Side-chain changes in a nanobody modelled against an RRM domain

The starting design was a 124-residue nanobody (VHH), modelled against a helical face and neighbouring loop of an RRM domain-containing protein from Euteleostomi. All structures and binding effects described here were computed, and would need to be confirmed by experiment.

Target sequence: LASTIVQVTNLSSAVSSEQMRTLFAFLGDIEELRLYPPDNTPLSFSSKVCYVKYREPSSVGVAQHLTNTVFIDRALIVVPCFLQPTVL

Starting nanobody sequence: QVQLVESGGGLVQAGGSLKVSCAASGRTISNYLVAWFRQAPGKEREFVSGILPIGATRYADSVKGRFTISRDNTKNTVSLQMDSLKPEDTAVYYCAAVRRLGGDYRRPEDYDYWGQGTQVTVSS

Co-folded model of the target and the binder:
């Protein structure tokens, strides 16, 4: 059973969902993308996390190779997510 | 401190094939996002294809299925194989590179290094 979702952590506090989509679209066709906290959250202090659901499970394997790639100002952590989140 | 030199342009008949190459010097570009842009006369420079350090690729819709971008880190080059060429592919093709990700790969202003370009002309 192969996941279609990656969890992306160690994200810049300045990252937007559009920047996430722009990079992660390189790795496959995106069905859904959710950045937490959402764009334009006025009192954002917490670290950001992004969930990206791909059309094809093979994109999850490709996306994991972005782990340790510097994106904006920090190295990404990209891992498969096997959850079926209610919010995603 | 990266110099990029394109080569391989020329005149080709519609339906033909051509390969353009981008040779880098000064630094290895293995950790760079490298992209091809093209500019036809009187038009804006437009994204054609890009390749990430990890090897993942992206193509403009107008070239998808006809063009193939590849990277050879041992030769410090990036190439664009162009098949099934059409007259609307006629343009100067530019190689561009950027190390820091986070910008928009489609925007020319988000790339730090540029080659001088190579002319590709597709006759009907």
């Amino acid at each position: 059973l192969a996941s279609t979702i990656v969890q992306v952590t160690n994200l810049s506090s300045a990252v937007s969902s559009e920047q996430m989509r722009t990079l992660f679209a390189f790795l496959g066709d995106i069905e859904e993308l959710r950045l937490y906290p959402p764009d334009n959250t006025p009192l954002s202090f917490s670290s950001k996390v992004c969930y990206v659901k791909y059309r094809e499970p093979s994109s999850v394997g490709v996306a994991q190779h972005l782990t340790n790639t510097v994106f904006i100002d920090r190295a990404l952590i990209v891992v498969p997510c096997f959850l079926q989140p209610t919010v995603l | 401190q990266v110099q990029l030199v394109e080569s391989g342009g020329g005149l080709v008949q519609a339906g033909g094939s051509l390969k353009v190459s981008c040779a880098a010097s000064g630094r290895t570009i293995s950790n760079y996002l490298v992209a091809w842009f093209r500019q036809a006369p009187g038009k804006e420079r437009e994204f054609v294809s890009g390749i990430l350090p990890i090897g993942a690729t992206r193509y403009a819709d107008s070239v998808k299925g006809r063009f193939t971008i590849s990277r050879d880190n041992t030769k410090n080059t990036v190439s664009l194989q162009m098949d099934s060429l059409k007259p609307e592919d006629t343009a100067v093709y530019y190689c561009a590179a950027v190390r820091r990700l986070g910008g928009d790969y489609r925007r020319p202003e988000d790339y730090d290094y540029w080659g001088q370009g190579t002319q590709v002309t597709v006759s009907s």

Residues are numbered sequentially along each chain, without an antibody numbering scheme. Four binder side chains gathered around the target's helical Phe26: Leu33 from CDR1, Leu52 and Arg58 from CDR2, and Tyr105 from CDR3. Binder Leu52 also touched target Leu23, while binder Ile54 rested on His65 and Leu66 in another helix. In CDR3, Arg100 and Leu101 hydrogen-bonded to the backbone of the target's loop residue Ile72, and the Gly102 backbone bonded to target Gln19. All mutations were in the binder, and each trial was built on and compared with the best design so far.

Trial 1 combined p.Arg58Lys, p.Arg100Tyr and p.Glu109Ser. Arg58 had bonded to the backbone of target Ala25 and lain against Ala25 and Phe26, Arg100 had bonded to Ile72, and Glu109 had no stable contact. The variant was far less likely to bind, by the model, and had no reliable pose. Two hydrogen-bonding side chains had changed together, but no single mutation could be blamed.

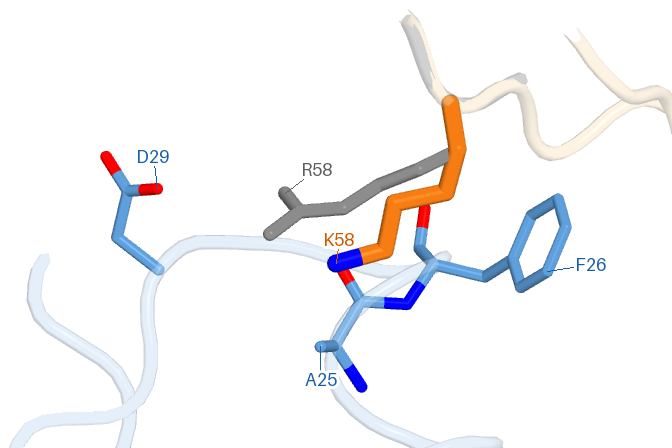
The p.Arg58Lys mutation, overlaid on the earlier pose near target Ala25, Phe26 and Asp29, with the old side chain gray, the new one orange and target residues blue. Throughout, dashed lines are the polar contacts of just the one model drawn; the description keeps to bonds found in a majority of the models.

Trial 2 paired p.Arg58Lys and p.Glu109Ser with p.Tyr105Trp, replacing a ring that lay on target Thr22 and Phe26. The modelled interaction got stronger, and all three mutations were carried forward. Trp105 retained both contacts and added a hydrogen bond to the Thr22 backbone. Lys58 kept the Ala25 bond and the Phe26 contact, Ser109 made no lasting contact, and binder Leu52 lost touch with target Leu23. An indole offers a broad face and an NH donor, which plausibly suited this helix, although its contribution was not isolated.

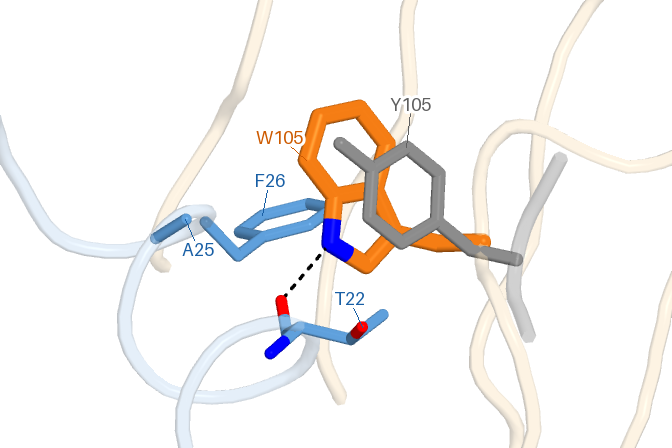
The p.Tyr105Trp mutation beside target Thr22, Ala25 and Phe26.

Trial 3 introduced p.Leu52Gln and p.Gly102Asn, at residues that contacted target Phe26 and Gln19, respectively. The pair was computed to be strongly unfavorable, and the binder could not be placed with confidence. A polar amide may have been a poor partner for the phenyl ring, or the loop may have needed the conformational freedom of glycine.

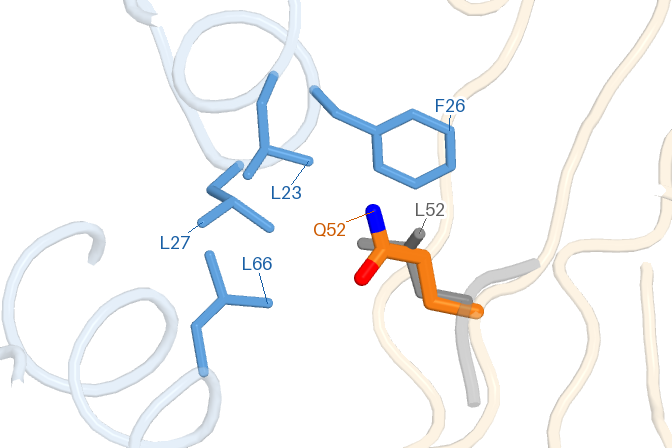
The p.Leu52Gln mutation, overlaid on the earlier pose near target Leu23, Phe26, Leu27 and Leu66.

Trial 4 tested p.Asp110Gly, at a CDR3 position with no persistent target contact. Binding became more likely, by the model, and the mutation was kept. Gly110 made no stable contact either, and the bond from binder Gly102 to target Gln19 disappeared. The contacts did not explain the gain, which may have come indirectly from loop flexibility or the removal of a negative charge.

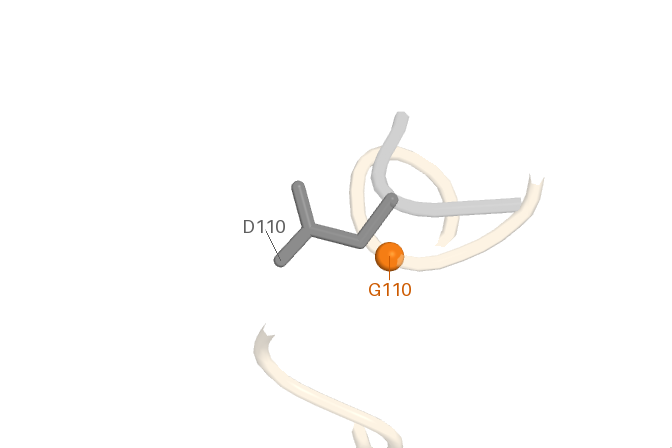
The p.Asp110Gly mutation, with no target residue close enough to be drawn.

In trial 5, p.Leu101Ile altered the residue whose backbone paired with target Ile72, and p.Asp104Gly removed a side chain that by then rested on target Thr22. The modelled interaction got much weaker, leaving no dependable pose. Branching close to the backbone could have disturbed the pairing, while glycine could have given up packing and loosened the loop.

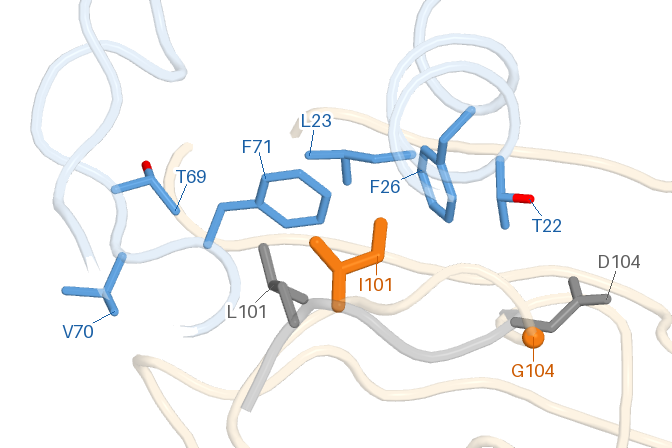
The p.Leu101Ile and p.Asp104Gly mutations, overlaid on the earlier pose near target Thr22, Phe26, Val70 and Phe71.

Trial 6 made the single mutation p.Val98Thr, at a CDR3 residue without a steady contact. It was computed to be unfavorable and was set aside. Thr98 also made no steady contact, but binder Gly102 regained its bond to target Gln19 while binder Leu101 lost its pairing with target Ile72. Exchanging a methyl for a hydroxyl had apparently shifted the loop, at a net cost in this background.

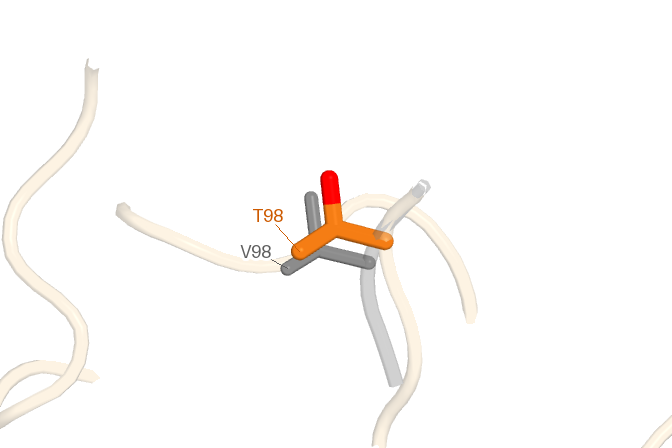
The p.Val98Thr mutation, with no target residue within drawing range.

Trial 7 joined p.Leu33Phe to the reversions p.Lys58Arg and p.Trp105Tyr. All three old residues touched target Phe26, with Lys58 also bonded to Ala25 and Trp105 to Thr22. The predicted interaction weakened, and the binder adopted a different pose. Phe33 lay on target Phe26 and Leu27, Arg58 bonded to the Thr67 backbone and touched Asn68, and Tyr105 moved onto His65 and Leu66 and bonded to Thr69. Reshaping three neighbours of Phe26 at once may have spoiled the original fit.

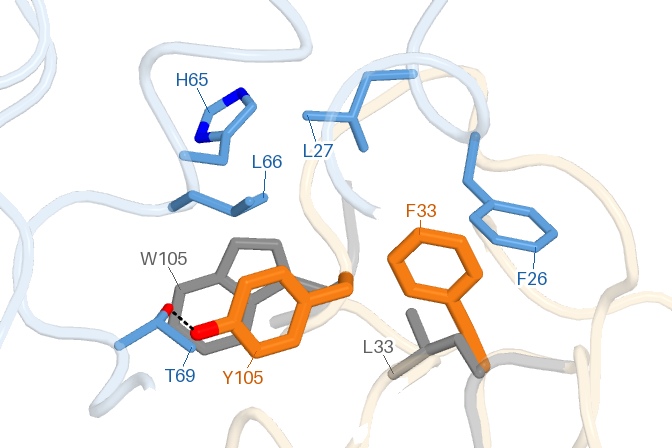
The p.Trp105Tyr and p.Leu33Phe mutations near target Phe26, Leu27, His65, Leu66 and Thr69, with the old binder overlaid on the new pose.

Trial 8 combined p.Lys58Arg and p.Trp105Tyr, again replacing the residues bonded to target Ala25 and Thr22, with p.Val98Thr at the edge of CDR3. By the model, this variant was much less likely to bind, and its placement was uncertain. Both trials that undid Lys58 and Trp105 had fared worse, consistent with that pair being useful, though each included another mutation.

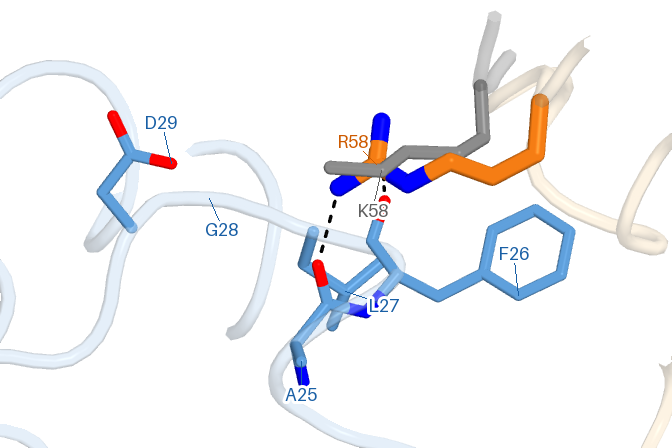
The p.Lys58Arg mutation beside target Ala25, Phe26, Leu27, Gly28 and Asp29.

Trial 9 comprised p.Leu52Val, p.Ile54Met and p.Arg106Val. Leu52 had touched target Phe26, Ile54 had covered His65 and Leu66, and Arg106 had formed a hydrogen bond to Thr22. The modelled interaction weakened sharply, and no credible pose emerged. Both CDR2 replacements were hydrophobic, so shape may have mattered there, but valine at 106 also removed a hydrogen-bond donor.

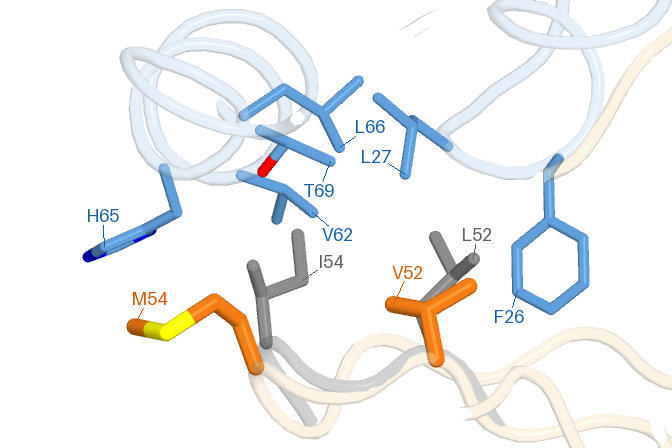
The p.Ile54Met and p.Leu52Val mutations, overlaid on the earlier pose near target Phe26, Leu27, His65 and Leu66.

Trial 10 brought together p.Val98Thr and p.Arg100Tyr. Val98 had no stable contact, and Arg100 by then only grazed target Ile72. The combination was computed to be favorable and became the best design so far. Tyr100 settled against Ile72, while Thr98 still made no steady contact. As in trial 6, the Gly102 bond to target Gln19 returned and the Leu101 backbone pairing was lost. The two variants differed only at position 100, so tyrosine accounted for the gain in this background, probably by covering the nonpolar isoleucine with its ring. Its presence in trial 1 suggested that the benefit depended on the surrounding sequence.

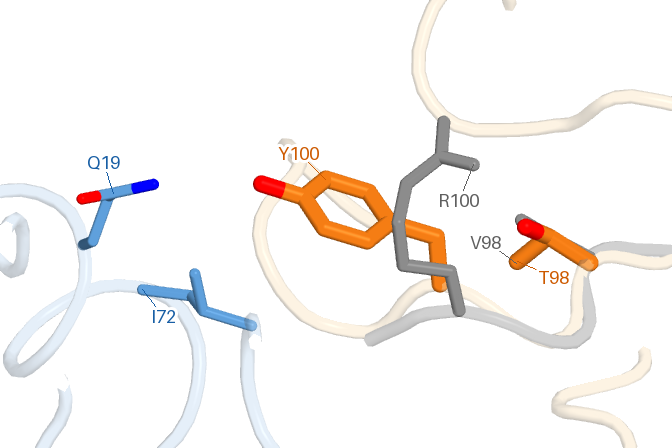
The p.Arg100Tyr and p.Val98Thr mutations with target Gln19 and Ile72.

Trial 11 applied p.Ile54Tyr and p.Asp104Val, replacing the binder's contacts with target His65 and Leu66 and with target Thr22, respectively. Predicted binding became far less likely, with no trustworthy pose. Tyrosine may have been too bulky for its site, or valine may have poorly replaced a small polar residue in the loop.

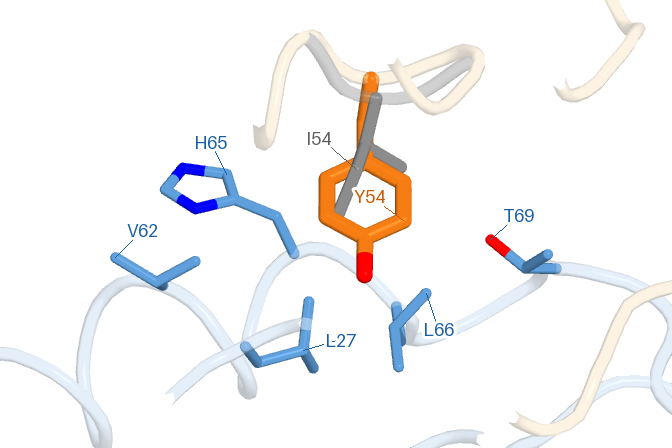
The p.Ile54Tyr mutation, overlaid on the earlier pose near target Val62, His65, Leu66 and Thr69.

Trial 12 consisted of p.Ala56Tyr, p.Lys58Val and p.Arg106His. Ala56 had brushed target Phe26, Leu27 and Val62, Lys58 had held Ala25 and Phe26, and Arg106 had only marginal contact with Thr22. The set proved highly unfavorable in the computation, which found no convincing pose. Valine could not supply the side-chain hydrogen bond of lysine, and a large ring at 56 may have crowded the helices.

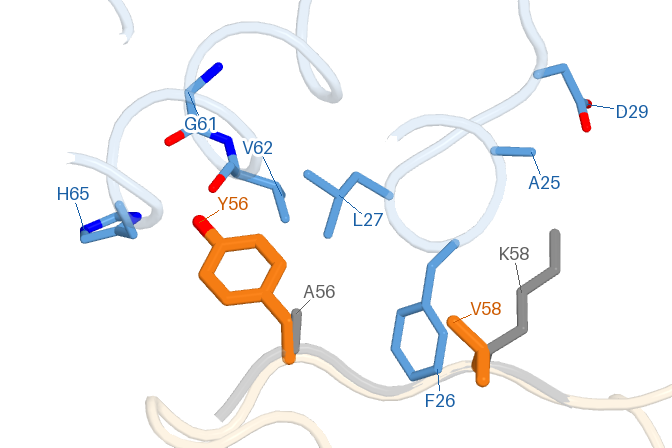
The p.Ala56Tyr and p.Lys58Val mutations, overlaid on the earlier pose near target Ala25, Phe26, Leu27 and Val62.

Trial 13 carried p.Ile54Thr, p.Thr57Met and p.Gly102His. Ile54 had lain on target His65 and Leu66, Thr57 had skimmed Phe26, and Gly102 had bonded to Gln19. The modelled interaction was much weaker and the pose unresolved. Threonine offered less nonpolar surface and histidine may have strained the loop, but these effects could not be separated.

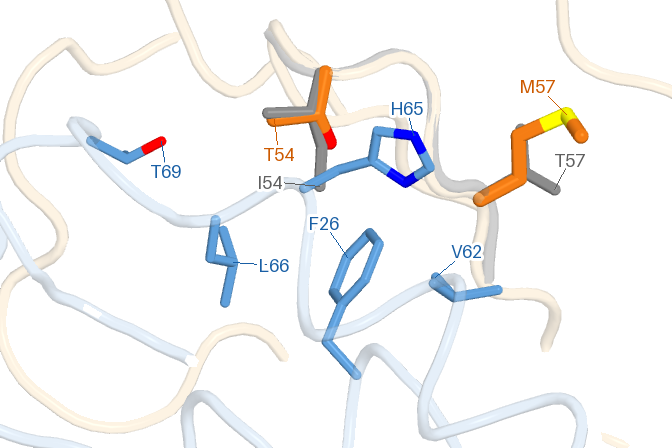
The p.Ile54Thr and p.Thr57Met mutations, overlaid on the earlier pose near target Phe26, Val62, His65 and Leu66.

Trial 14 tested p.Leu52Ser alone, changing one of the side chains on target Phe26. This was enough to make binding far less likely, by the model, and no definite pose remained. Serine was probably too small and polar to cover the ring. A need for leucine's size and hydrophobicity would also fit the earlier glutamine and valine variants.

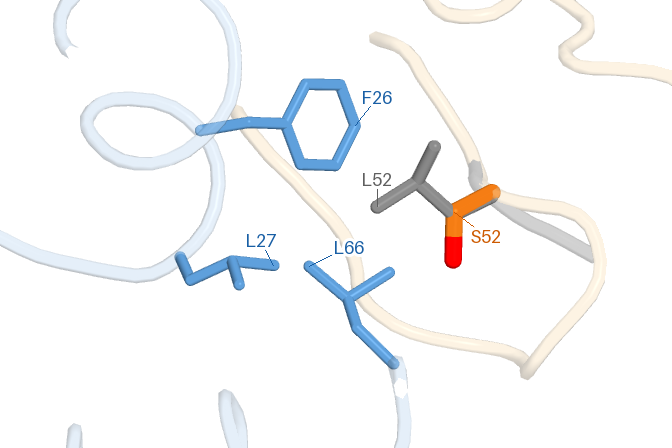
The p.Leu52Ser mutation, overlaid on the earlier pose near target Phe26, Leu27 and Leu66.

Trial 15 grouped p.Leu33Val, p.Gly50Val and p.Lys58Leu. Leu33 and Lys58 had pressed on target Phe26, Gly50 had scarcely reached it, and Lys58 had also bonded to Ala25. The computed effect was strongly unfavorable, and the binder had no secure placement. Despite being hydrophobic, the replacements may have opened a gap at 33 and crowded 50, and leucine at 58 lacked a side-chain donor.

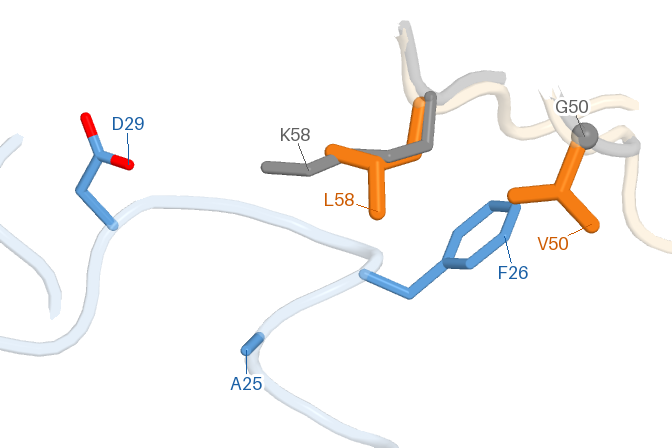
The p.Lys58Leu and p.Gly50Val mutations, overlaid on the earlier pose near target Ala25, Phe26 and Asp29.

Trial 16 combined p.Leu52Arg, p.Thr57Ser and p.Trp105Asn. Leu52 had touched target Phe26 and Thr57 had grazed it, while Trp105 had spanned Thr22, Ala25 and Phe26 and bonded to the Thr22 backbone. The modelled interaction got far weaker, without a reliable pose. Placing charged and polar groups where two hydrophobic side chains had covered Phe26 was the likely cause.

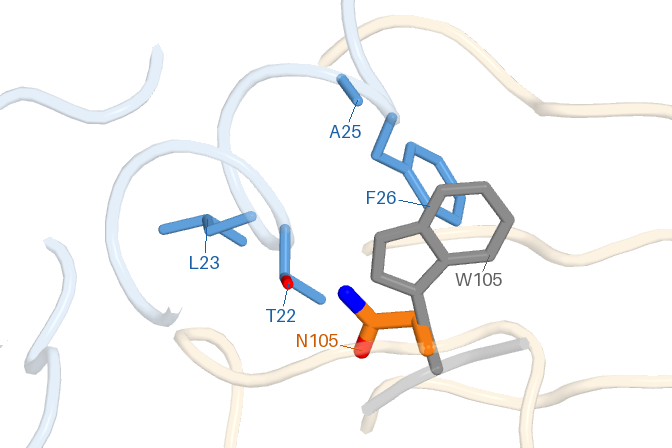
The p.Trp105Asn mutation, overlaid on the earlier pose near target Thr22, Leu23, Ala25 and Phe26.

The best design overall came from trial 10 and carried p.Arg58Lys, p.Val98Thr, p.Arg100Tyr, p.Tyr105Trp, p.Glu109Ser and p.Asp110Gly. Its interface was predicted with confidence, and it was far more likely to bind than the starting design, by the model.

Final nanobody sequence: QVQLVESGGGLVQAGGSLKVSCAASGRTISNYLVAWFRQAPGKEREFVSGILPIGATKYADSVKGRFTISRDNTKNTVSLQMDSLKPEDTAVYYCAATRYLGGDWRRPSGYDYWGQGTQVTVSS

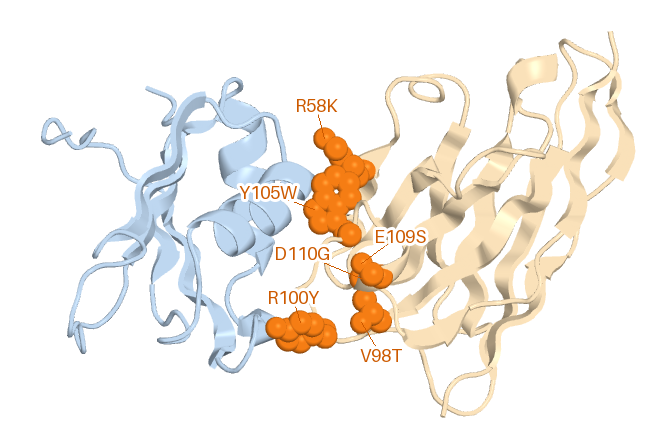
The whole final complex, with the target pale blue, the binder pale orange and side chains that differ from the start shown as orange spheres.

The predictions favored a binder that enclosed target Phe26 with Leu33, Leu52, Lys58 and Trp105. The clearest preference was for a hydrophobic side chain of leucine's size at 52. Position 58 appeared to suit a long donor reaching the target's Ala25 backbone, and 105 a broad aromatic able to bond to the Thr22 backbone. Around this core, the favored design placed Ile54 on target His65 and Leu66, Tyr100 on Ile72, Asp104 on Thr22 and the Gly102 backbone at Gln19. Glycine at 110 helped without a steady contact, whereas Thr98 appeared in an improved design only alongside Tyr100.

The predictions argued against small or polar replacements at 52. More tentatively, since these mutations came in groups, they argued against resizing Leu33, replacing Ile54 or Asp104, removing the donor at 58, shrinking Trp105, or adding bulk at 50, 56 or 102.